Designing a Minibinder Against a Uracil-DNA Glycosylase-Like Protein

Our target was a uracil-DNA glycosylase-like domain-containing protein from Gammaproteobacteria, possibly one domain of a longer chain. Uracil-DNA glycosylases are repair enzymes that remove uracil from DNA.

The target sequence: MDTLPDYLSEGLYFISIGLNPSVPSVTAGYYFANPRNRFWKALNGSRLINETLEPGAAAMQDLFKKYRIGFTDLVKRPTRMGKQLRVADYRAGAPVLKEKLLSYQPNIAWFHGRDTYRHYLKFAEDMEITIPWGAQKYLIGKSRVFVTPNPSPANAQYSLDDLIKYYDAMVSYRIRELFGLGMG

The binder was a 68-residue minibinder, and this was the first baseline: MTFKERFSLAKKFFDSNLHWAQVNLHNLEFGDEDFRDKYLRLFEGYLSDAIALFIFLKELVEAEERKQ

Predicted structure:
């Protein structure tokens, strides 16, 4: 098992984009499988889904098929820690991610962490900007971009409740953008 | 998209959000008190989005009526 498979198709509401697979997740065969990672707890507390899913391969299938949430990474090379990634990893991965996003055109390209989106912009778009949390100014093809805090336990600055709040904001953002509704 | 297509799509989202708002409202009254804060947050979120969809549907109908 070299890396996690992508979950990609047309018609997705969101594509979840992590920095790269963790070794525990590759071993377990599903995304965000480190028990200390808060993704599954935040997901189960949020309006992204309307049930409680047990983390695992079956849940990945439900997310992909029932909730129309896809999964990929900026860099497909697994590491134990994100700091082990090199510039060459980002340079190789970002253009490939852009091609995937342009091919599948989710409503929302959902980046976990500002660093993940920053590396994408630098190496796929030749851009460097200040990145706010939440909705982004620039599209990827027709896809909106939304950036939420990384659910990794290494990101102690943001609580589980913070993550849930951002995930809920993303749900509302997608609906309002689909119908042209703003709080403007 | 046609009026019928736009209405149908928005109605689908409205029905779903209203349903889950009602589930959480029910749980605020009869559910586990330890999860009351969660029920309230979910109720608010679903209801807020249902209201936005109601506004869209209202405007869609009114615009269609002006064509008559």
């Amino acid at each position: 098992m070299d890396t996690l498979p992508d979950y990609l198709s047309e018609g997705l509401y969101f594509i979840s984009i992590g920095l790269n697979p963790s070794v525990p997740s590759v071993t377990a065969g599903y995304y965000f499988a480190n028990p200390r990672n808060r993704f599954w707890k935040a997901l189960n507390g949020s309006r992204l889904i309307n049930e409680t899913l047990e983390p695992g391969a079956a849940a990945m299938q439900d997310l992909f098929k029932k909730y129309r949430i896809g999964f990929t990474d900026l860099v497909k090379r697994p590491t134990r820690m994100g700091k082990q990634l090199r510039v060459a990893d980002y340079r190789a991965g970002a253009p490939v991610l852009k091609e995937k996003l342009l091919s599948y055109q989710p409503n929302i390209a959902w980046f976990h962490g500002r660093d993940t989106y920053r590396h994408y912009l630098k190496f796929a778009e030749d851009m460097e900007i200040t990145i706010p949390w939440g909705a982004q100014k620039y599209l990827i093809g027709k896809s909106r971009v939304f950036v939420t805090p990384n659910p990794s336990p290494a990101n102690a600055q943001y609580s589980l409740d913070d993550l849930i709040k951002y995930y809920d904001a993303m749900v509302s953002y997608r609906i309002r953008e689909l119908f042209g509704l703003g709080m403007g | 998209m046609t009026f019928k297509e736009r209405f149908s799509l928005a109605k689908k989202f409205f029905d779903s959000n209203l349903h889950w708002a009602q589930v959480n409202l029910h749980n605020l009254e009869f559910g586990d008190e330890d999860f009351r804060d969660k029920y309230l947050r979910l109720f608010e979120g679903y209801l807020s989005d249902a209201i936005a969809l109601f506004i869209f549907l209202k405007e869609l109908v009114e615009a269609e009526e002006r064509k008559q």

The site combined two kinds of surface. One was greasy: Ile175, Leu178 and Phe179 on target helices, with Leu181 in a loop beside them. The other was polar and largely positive: the target's Arg47, Asn50, Arg174 and Arg176, with Asp168 as a negative spot. Two binder helices covered it. From helix 1, Leu9, Ala10 and Phe13 sat on the greasy patch, and Trp20 lay against the target's Asn50. From helix 2, Arg41 and Asp49 made salt bridges, Leu42 and Tyr46 covered the target's Arg47, and Leu53 and Phe56 returned to the greasy patch.

Everything here, structures and effects alike, is a structural model's plausible but untested prediction.

Each mutant was built on the baseline of the moment and compared with it.

1. The first mutant carried four mutations: Ala10Pro, Phe13His, Arg41Glu and Tyr46Phe. In the baseline, Ala10 sat on the target's Phe179, and Phe13 covered Arg174, Ile175, Leu178 and Phe179. Arg41 formed a salt bridge with the target's Asp168 and a hydrogen bond to the backbone of Gly45, while Tyr46 lay on Arg47. The log entry would read: quadruple mutant versus baseline, predicted far worse. The baseline stayed. The model could not place this mutant reliably, so there were no new contacts to read. One likely contributor was Arg41Glu, which set a negative charge where the target's Asp168 is also negative, but the four mutations cannot be separated.

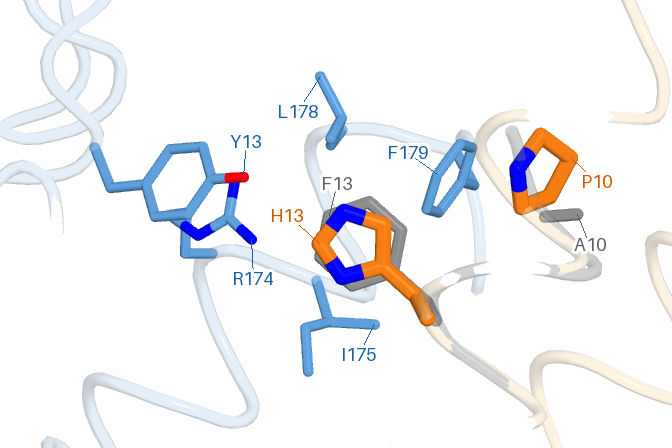
Close-up of Phe13His and Ala10Pro near the target's Tyr13, Arg174, Ile175, Leu178 and Phe179, with the old side chains in gray, the new ones in orange and the target's residues in blue. In every panel, a dashed line is a polar contact in that particular model; the description keeps to bonds found in a majority of the models.

2. The second mutant combined Asn17Asp, Arg41His, Tyr46Phe and Phe56Ile. Asn17 had only grazed the target's Arg47 and Ile175. Arg41 held Asp168 and the Gly45 backbone, Tyr46 covered Arg47, and Phe56 rested on Phe179 and Leu181. With these four installed, the molecule was predicted to prove a far inferior binder, and the baseline was kept. Again the model offered no dependable placement. Histidine is shorter than arginine and usually carries less positive charge, so a weakened grip on the target's Asp168 may have contributed. That is an inference, and the other three mutations share the blame.

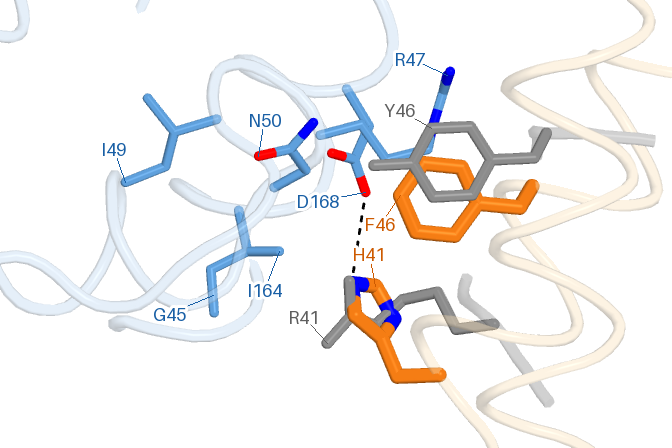
Close-up of Arg41His and Tyr46Phe near the target's Gly45, Arg47, Ile49, Asn50, Ile164 and Asp168.

3. The third mutant had a single mutation, Phe13Val, at the helix 1 position that covered the target's Arg174, Ile175, Leu178 and Phe179. Phe13Val left the design an equally good binder, by prediction, and the baseline did not change. Valine still touched Ile175 and Phe179 but no longer reached Arg174 or Leu178. Perhaps a smaller greasy side chain was enough here because it kept the centre of the greasy contact.

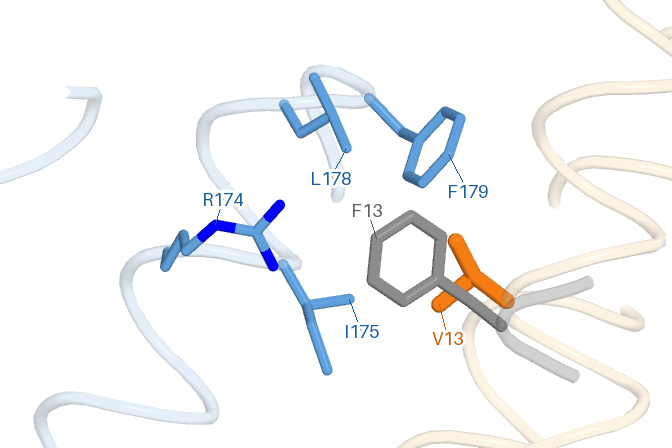
Close-up of Phe13Val near the target's Arg174, Ile175, Leu178 and Phe179.

4. Next came Phe13Trp, Lys38Gln, Arg41Leu and Gly45Ser together. Phe13 and Arg41 had the contacts already described. The binder's Lys38 lightly touched the target's Asn44 and Gly45, and the binder's own Gly45 brushed the target's Arg47. Log entry: quadruple mutant versus baseline, far worse, as modelled. Nothing was carried forward. No trustworthy pose came back. Leucine has no charge to offer the target's Asp168, which may be part of the reason, though the bundle hides each mutation's share.

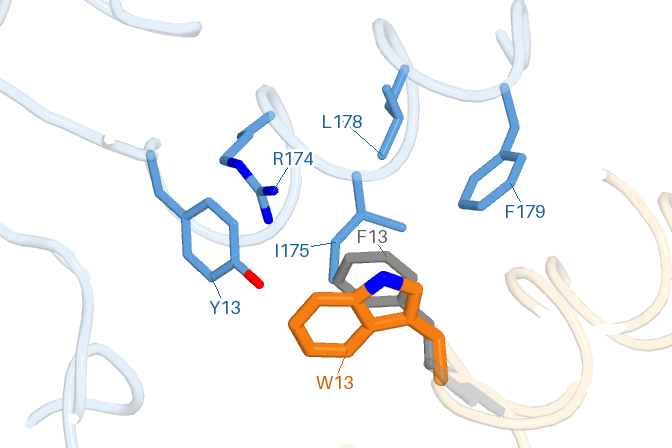
Close-up of Phe13Trp, with the variant laid onto the earlier design's pose, near the target's Tyr13, Arg174, Ile175, Leu178 and Phe179.

5. The fifth mutant returned to position 13 with one mutation, Phe13Tyr. The old phenylalanine covered the target's Arg174, Ile175, Leu178 and Phe179. With Phe13Tyr installed, the design was predicted to prove a superior binder, and it became the new baseline. Tyrosine kept all four of those contacts and added a hydrogen bond to Arg174. Elsewhere, the binder's Asn17 gained a hydrogen bond to Arg47 and the backbone of Ser48 gained one to Arg176, while Asp49 lost its packing on Ile175. The likely reason is that tyrosine kept the aromatic ring and added a polar group beside an arginine.

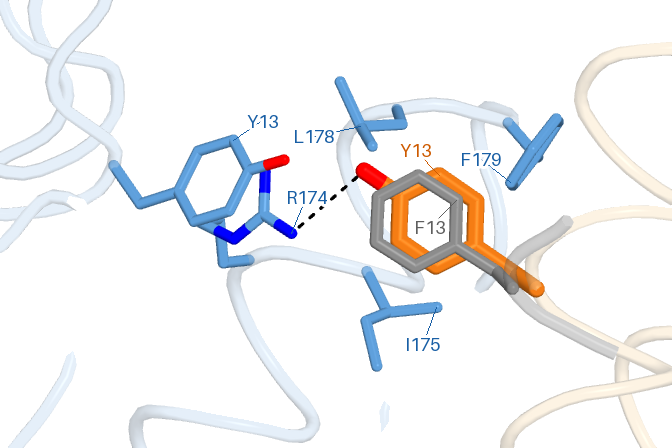
Close-up of Phe13Tyr near the target's Tyr13, Arg174, Ile175, Leu178 and Phe179.

6. On that baseline, the sixth mutant added Ser16Tyr, Glu33Gly and Phe56His. Ser16, on helix 1, and Glu33, in the loop between the helices, had no steady contact with the target. Phe56 lay on Phe179 and Leu181. The three mutations left the design a stronger binder, the model predicted, and all three were carried forward. Tyr16 now made a hydrogen bond to the target's Asn50, His56 kept both of its predecessor's contacts, and Gly33 still touched nothing. Asp49 regained Ile175, but the hydrogen bonds from Asn17 to Arg47 and from Ser48 to Arg176 disappeared. The new polar contact at Asn50 may have outweighed those losses, although no mutation was tested alone.

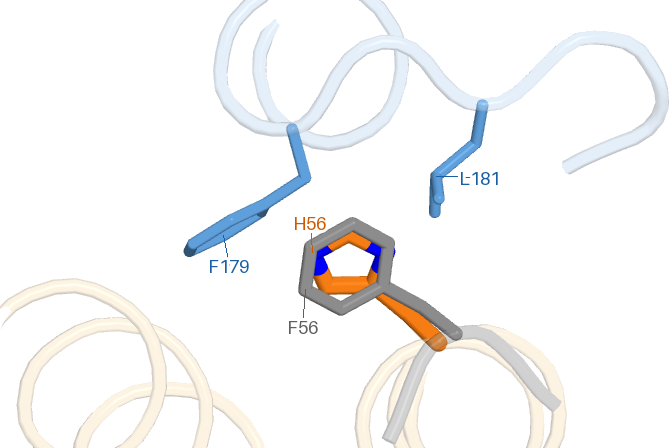
Close-up of Phe56His near the target's Phe179 and Leu181.

7. The seventh mutant brought Leu42Phe, Tyr46Leu and Ala52Glu, all on helix 2. Leu42 made light contact with the target's Gly45, Ser46 and Arg47. Tyr46 lay on Arg47, and Ala52 just reached Leu181. Log entry: triple mutant versus baseline, computed as far worse. The baseline stayed. Phe42 now pressed more fully on its three neighbours, Leu46 still covered Arg47, and Glu52 grazed Arg176 and Leu181. On paper nothing was lost, so the contacts do not explain the drop.

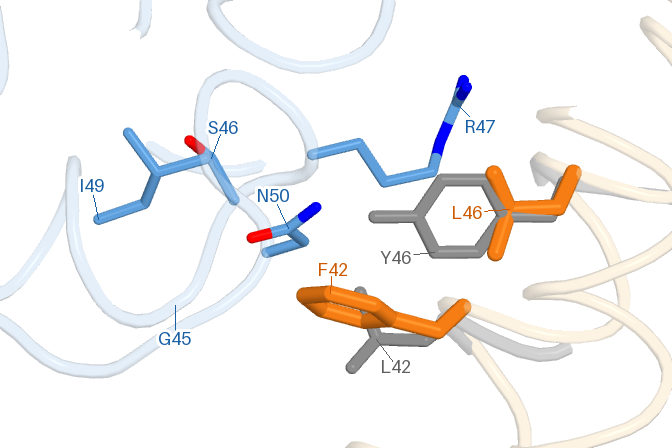
Close-up of Leu42Phe and Tyr46Leu near the target's Gly45, Ser46, Arg47, Ile49 and Asn50.

8. The eighth mutant was Arg6Lys, near the start of helix 1, where the arginine had no steady contact with the target. With Arg6Lys installed, the design was expected to prove an equivalent binder, so the baseline was unchanged. Lysine made no steady contact either. This swap kept the positive charge and lay away from the interface, which probably accounts for the result.

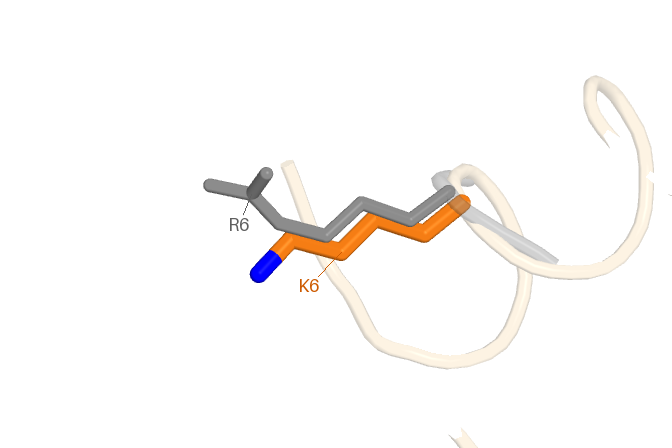
Close-up of Arg6Lys, with no target residue close enough to be drawn.

9. The ninth mutant changed Tyr13Trp, Tyr16Gln, Lys38Gln and Tyr46Gln. Tyr13 had its hydrogen bond to the target's Arg174 and its greasy contacts, and Tyr16 its hydrogen bond to Asn50. Lys38 lightly touched Asn44, Gly45 and Thr52, and Tyr46 covered Arg47. Together these left the design a much weaker binder, by prediction, and none was kept. The model found no pose it could stand behind. Three tyrosines were lost at once, and with them their hydroxyl groups, a plausible cause that this mutant cannot pin to any one position.

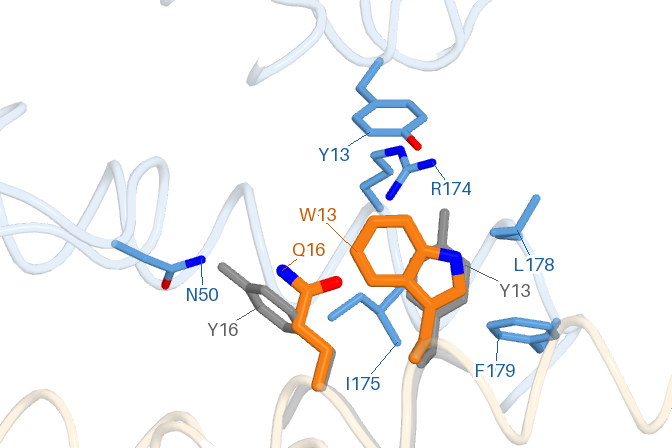
Close-up of Tyr13Trp and Tyr16Gln near the target's Tyr13, Asn50, Arg174, Ile175, Leu178 and Phe179.

10. The tenth mutant was Glu62Ala, near the end of helix 2, where the glutamate had no steady contact with the target. Log entry: Glu62Ala versus baseline, predicted equivalent. The baseline stayed. Alanine touched nothing either, and a lost charge this far from the interface probably mattered little.

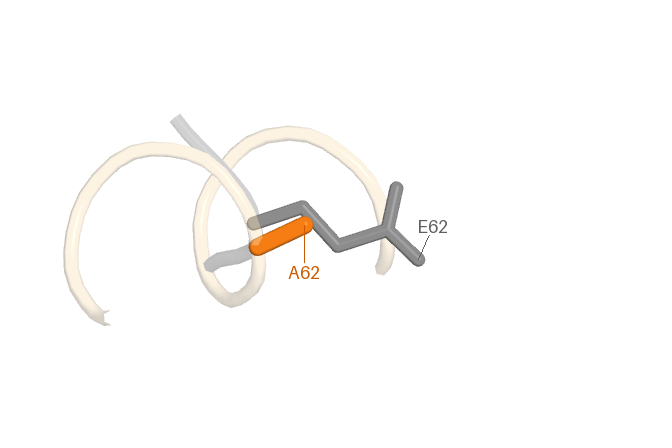
Close-up of Glu62Ala, with no target residue close enough to be drawn.

11. The eleventh mutant was Ala10Arg, one mutation in the middle of the helix 1 contact, where the alanine sat on the target's Phe179. With Ala10Arg installed, the design was predicted to prove a far inferior binder, and the baseline held. The arginine still lay on Phe179, so the contact survived in name. The likely trouble is size and charge: a long, positive side chain took the place of a very small one against a greasy surface.

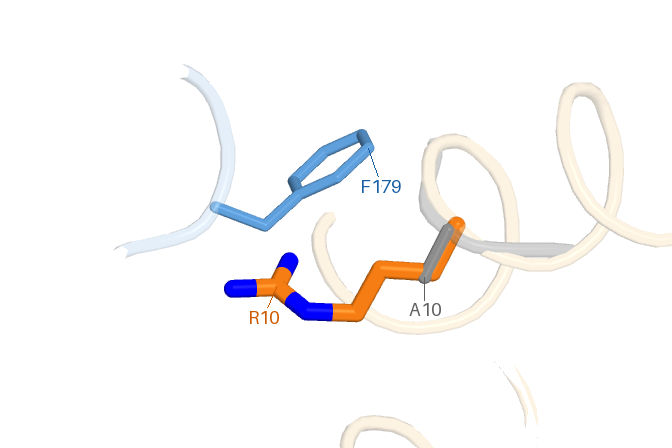
Close-up of Ala10Arg near the target's Phe179.

12. The twelfth mutant joined Asp34Gly in the loop with Leu47Ala and Ala63Glu on helix 2. None of the three original residues had steady contact with the target. The trio left the design an equally good binder, in the model's estimate, and the baseline did not move. The replacements made no steady contact either, which fits the flat result.

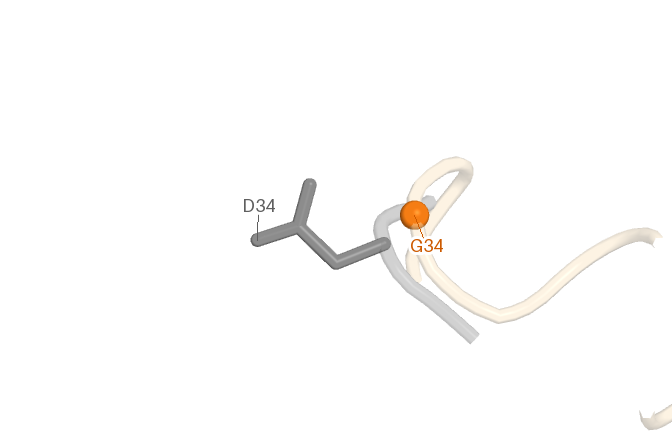
Close-up of Asp34Gly, with no target residue close enough to be drawn.

13. The thirteenth mutant carried Leu9Met, Gly33Asp and Ala63Glu. Leu9 packed against the target's Phe179, while Gly33 and Ala63 touched nothing steadily. Log entry: triple mutant versus baseline, equivalent by prediction. The baseline stayed. Met9 kept Phe179 and also reached Leu178, and the other two still made no steady contact. Leucine and methionine are both greasy and similar in size, which probably explains why the swap was tolerated.

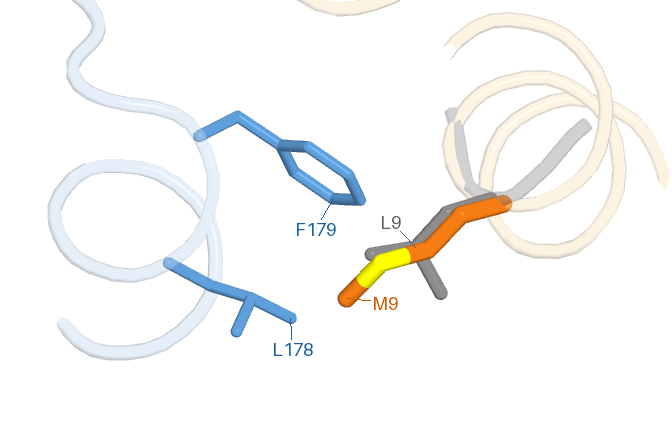
Close-up of Leu9Met near the target's Leu178 and Phe179.

14. The fourteenth mutant set Leu42Val, Tyr46Gln and Asp49Trp along helix 2. Leu42 lightly touched the target's Gly45, Ser46 and Arg47, and Tyr46 covered Arg47. Asp49 had a salt bridge with Arg47, a hydrogen bond to Ser172 and packing on Ser172 and Ile175. With all three installed, the design was modelled to prove a far inferior binder, and it was set aside. No reliable placement emerged. Tryptophan cannot supply the negative charge that aspartate offered Arg47, a likely factor, though not an isolated one.

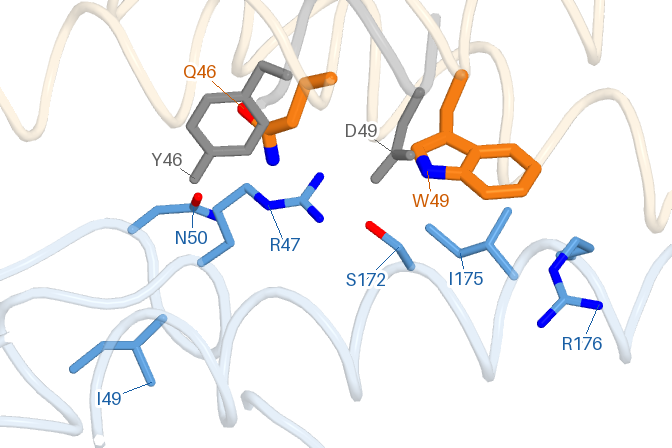
Close-up of Asp49Trp and Tyr46Gln near the target's Arg47, Ile49, Asn50, Ser172, Ile175 and Arg176.

15. The fifteenth mutant changed Lys4Glu, Lys12Glu and Phe30Tyr on helix 1, and Phe35Lys in the loop. None of the four had steady contact with the target. Together they left the design a stronger binder, by prediction, and all four entered the new baseline. The new residues had no steady contact either, so the contacts do not explain the gain, and nothing shows which mutation was responsible.

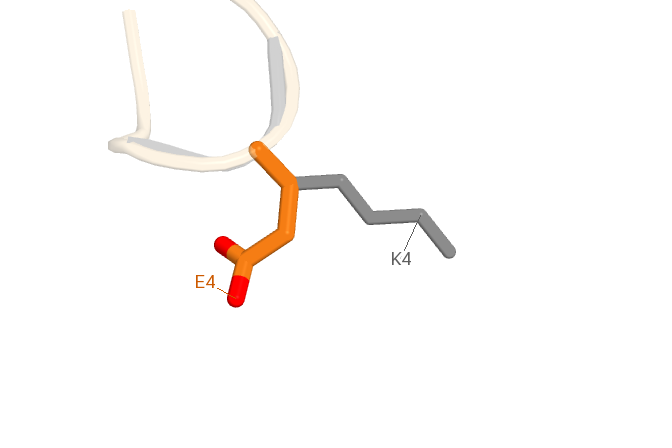
Close-up of Lys4Glu, with no target residue close enough to be drawn.

16. The sixteenth mutant combined Tyr13Met, Tyr16Gln, Gly45Arg and Asp49Arg. Tyr13 and Tyr16 held hydrogen bonds to the target's Arg174 and Asn50. The binder's Gly45 brushed Arg47, and Asp49 had its salt bridge with Arg47 and its contacts with Ser172 and Ile175. Log entry: quadruple mutant versus baseline, predicted far worse. The baseline stayed. The pose could not be trusted. Two new arginines near the target's Arg47 would place like charges together, a probable contributor among four changes.

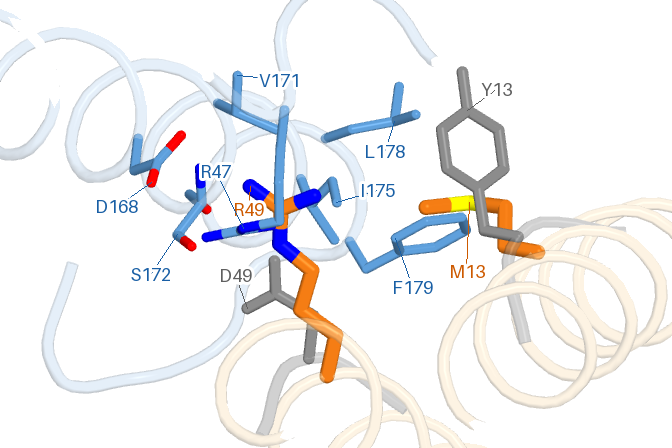
Close-up of Tyr13Met and Asp49Arg, with the variant laid onto the earlier design's pose, near the target's Arg47, Asp168, Val171, Ser172, Ile175, Leu178 and Phe179.

17. The seventeenth mutant was Tyr46Leu alone, at the helix 2 position lying on the target's Arg47. With Tyr46Leu installed, the design was predicted to prove a far inferior binder, and the baseline stood. Leu46 still covered Arg47. The binder's Asn17 and the backbone of its Gly45 even gained hydrogen bonds to Arg47, and Lys38 packed on the target's Gly45, while Asp49 lost Ile175. The contact tally does not account for so large a drop. Perhaps what counted was the tyrosine's aromatic ring and hydroxyl, since leucine has neither.

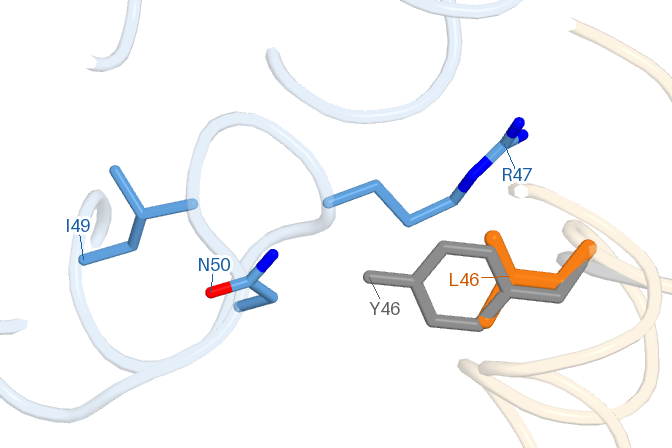
Close-up of Tyr46Leu near the target's Arg47, Ile49 and Asn50.

The best design overall was therefore the baseline set by the fifteenth mutant, predicted to be a far better binder than the starting design: MTFEERFSLAKEYFDYNLHWAQVNLHNLEYGDGDKRDKYLRLFEGYLSDAIALFIHLKELVEAEERKQ

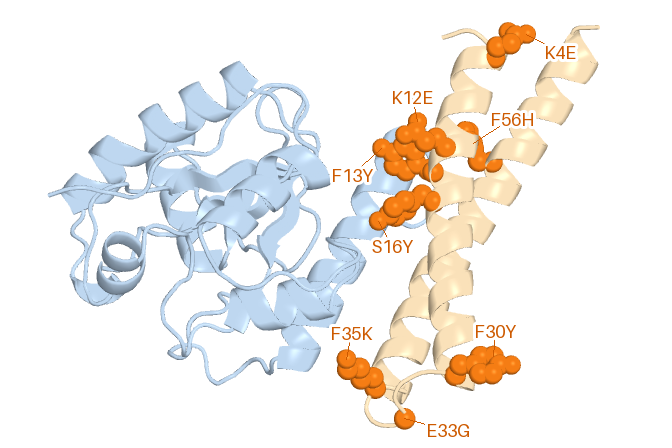
The whole final complex, with the target in pale blue, the binder in pale orange and the side chains that differ from the start as orange spheres.

So what does this target want from a binder, as far as the predictions go? On helix 1, they favor a small residue at position 10, since arginine alone was heavily penalized there. Position 9 wants a greasy side chain, and leucine and methionine both seemed acceptable. At position 13, tyrosine was favored over phenylalanine, with valine about equal to phenylalanine. Tryptophan and methionine appeared there only in failing groups, so their own effects remain open. Tyrosine at 16 gave a polar partner to the target's Asn50, but it arrived with other changes.

On helix 2, the clearest preference is tyrosine at 46, over the target's Arg47, because leucine alone was predicted to be far worse. Arginine at 41 faces the target's Asp168, and aspartate at 49 faces Arg47. Every group that replaced either one fell far behind, so keeping those charges is the cautious choice, though neither was tested alone. The same caution covers Lys38, which in the final model made a hydrogen bond to the backbone of the target's Asn44, and Leu42. Position 56 accepted histidine, an aromatic like phenylalanine, within a favored group. Trp20 and Leu53 also touch the target but were never changed.

The things to avoid are bulk and charge against the target's Phe179 at position 10, the loss of Tyr46, and, more tentatively, a reversed charge at 41 or 49. Away from the interface, most changes were predicted to be neutral. Yet one group of four there brought a gain that the contacts cannot explain, so distant positions still deserve testing.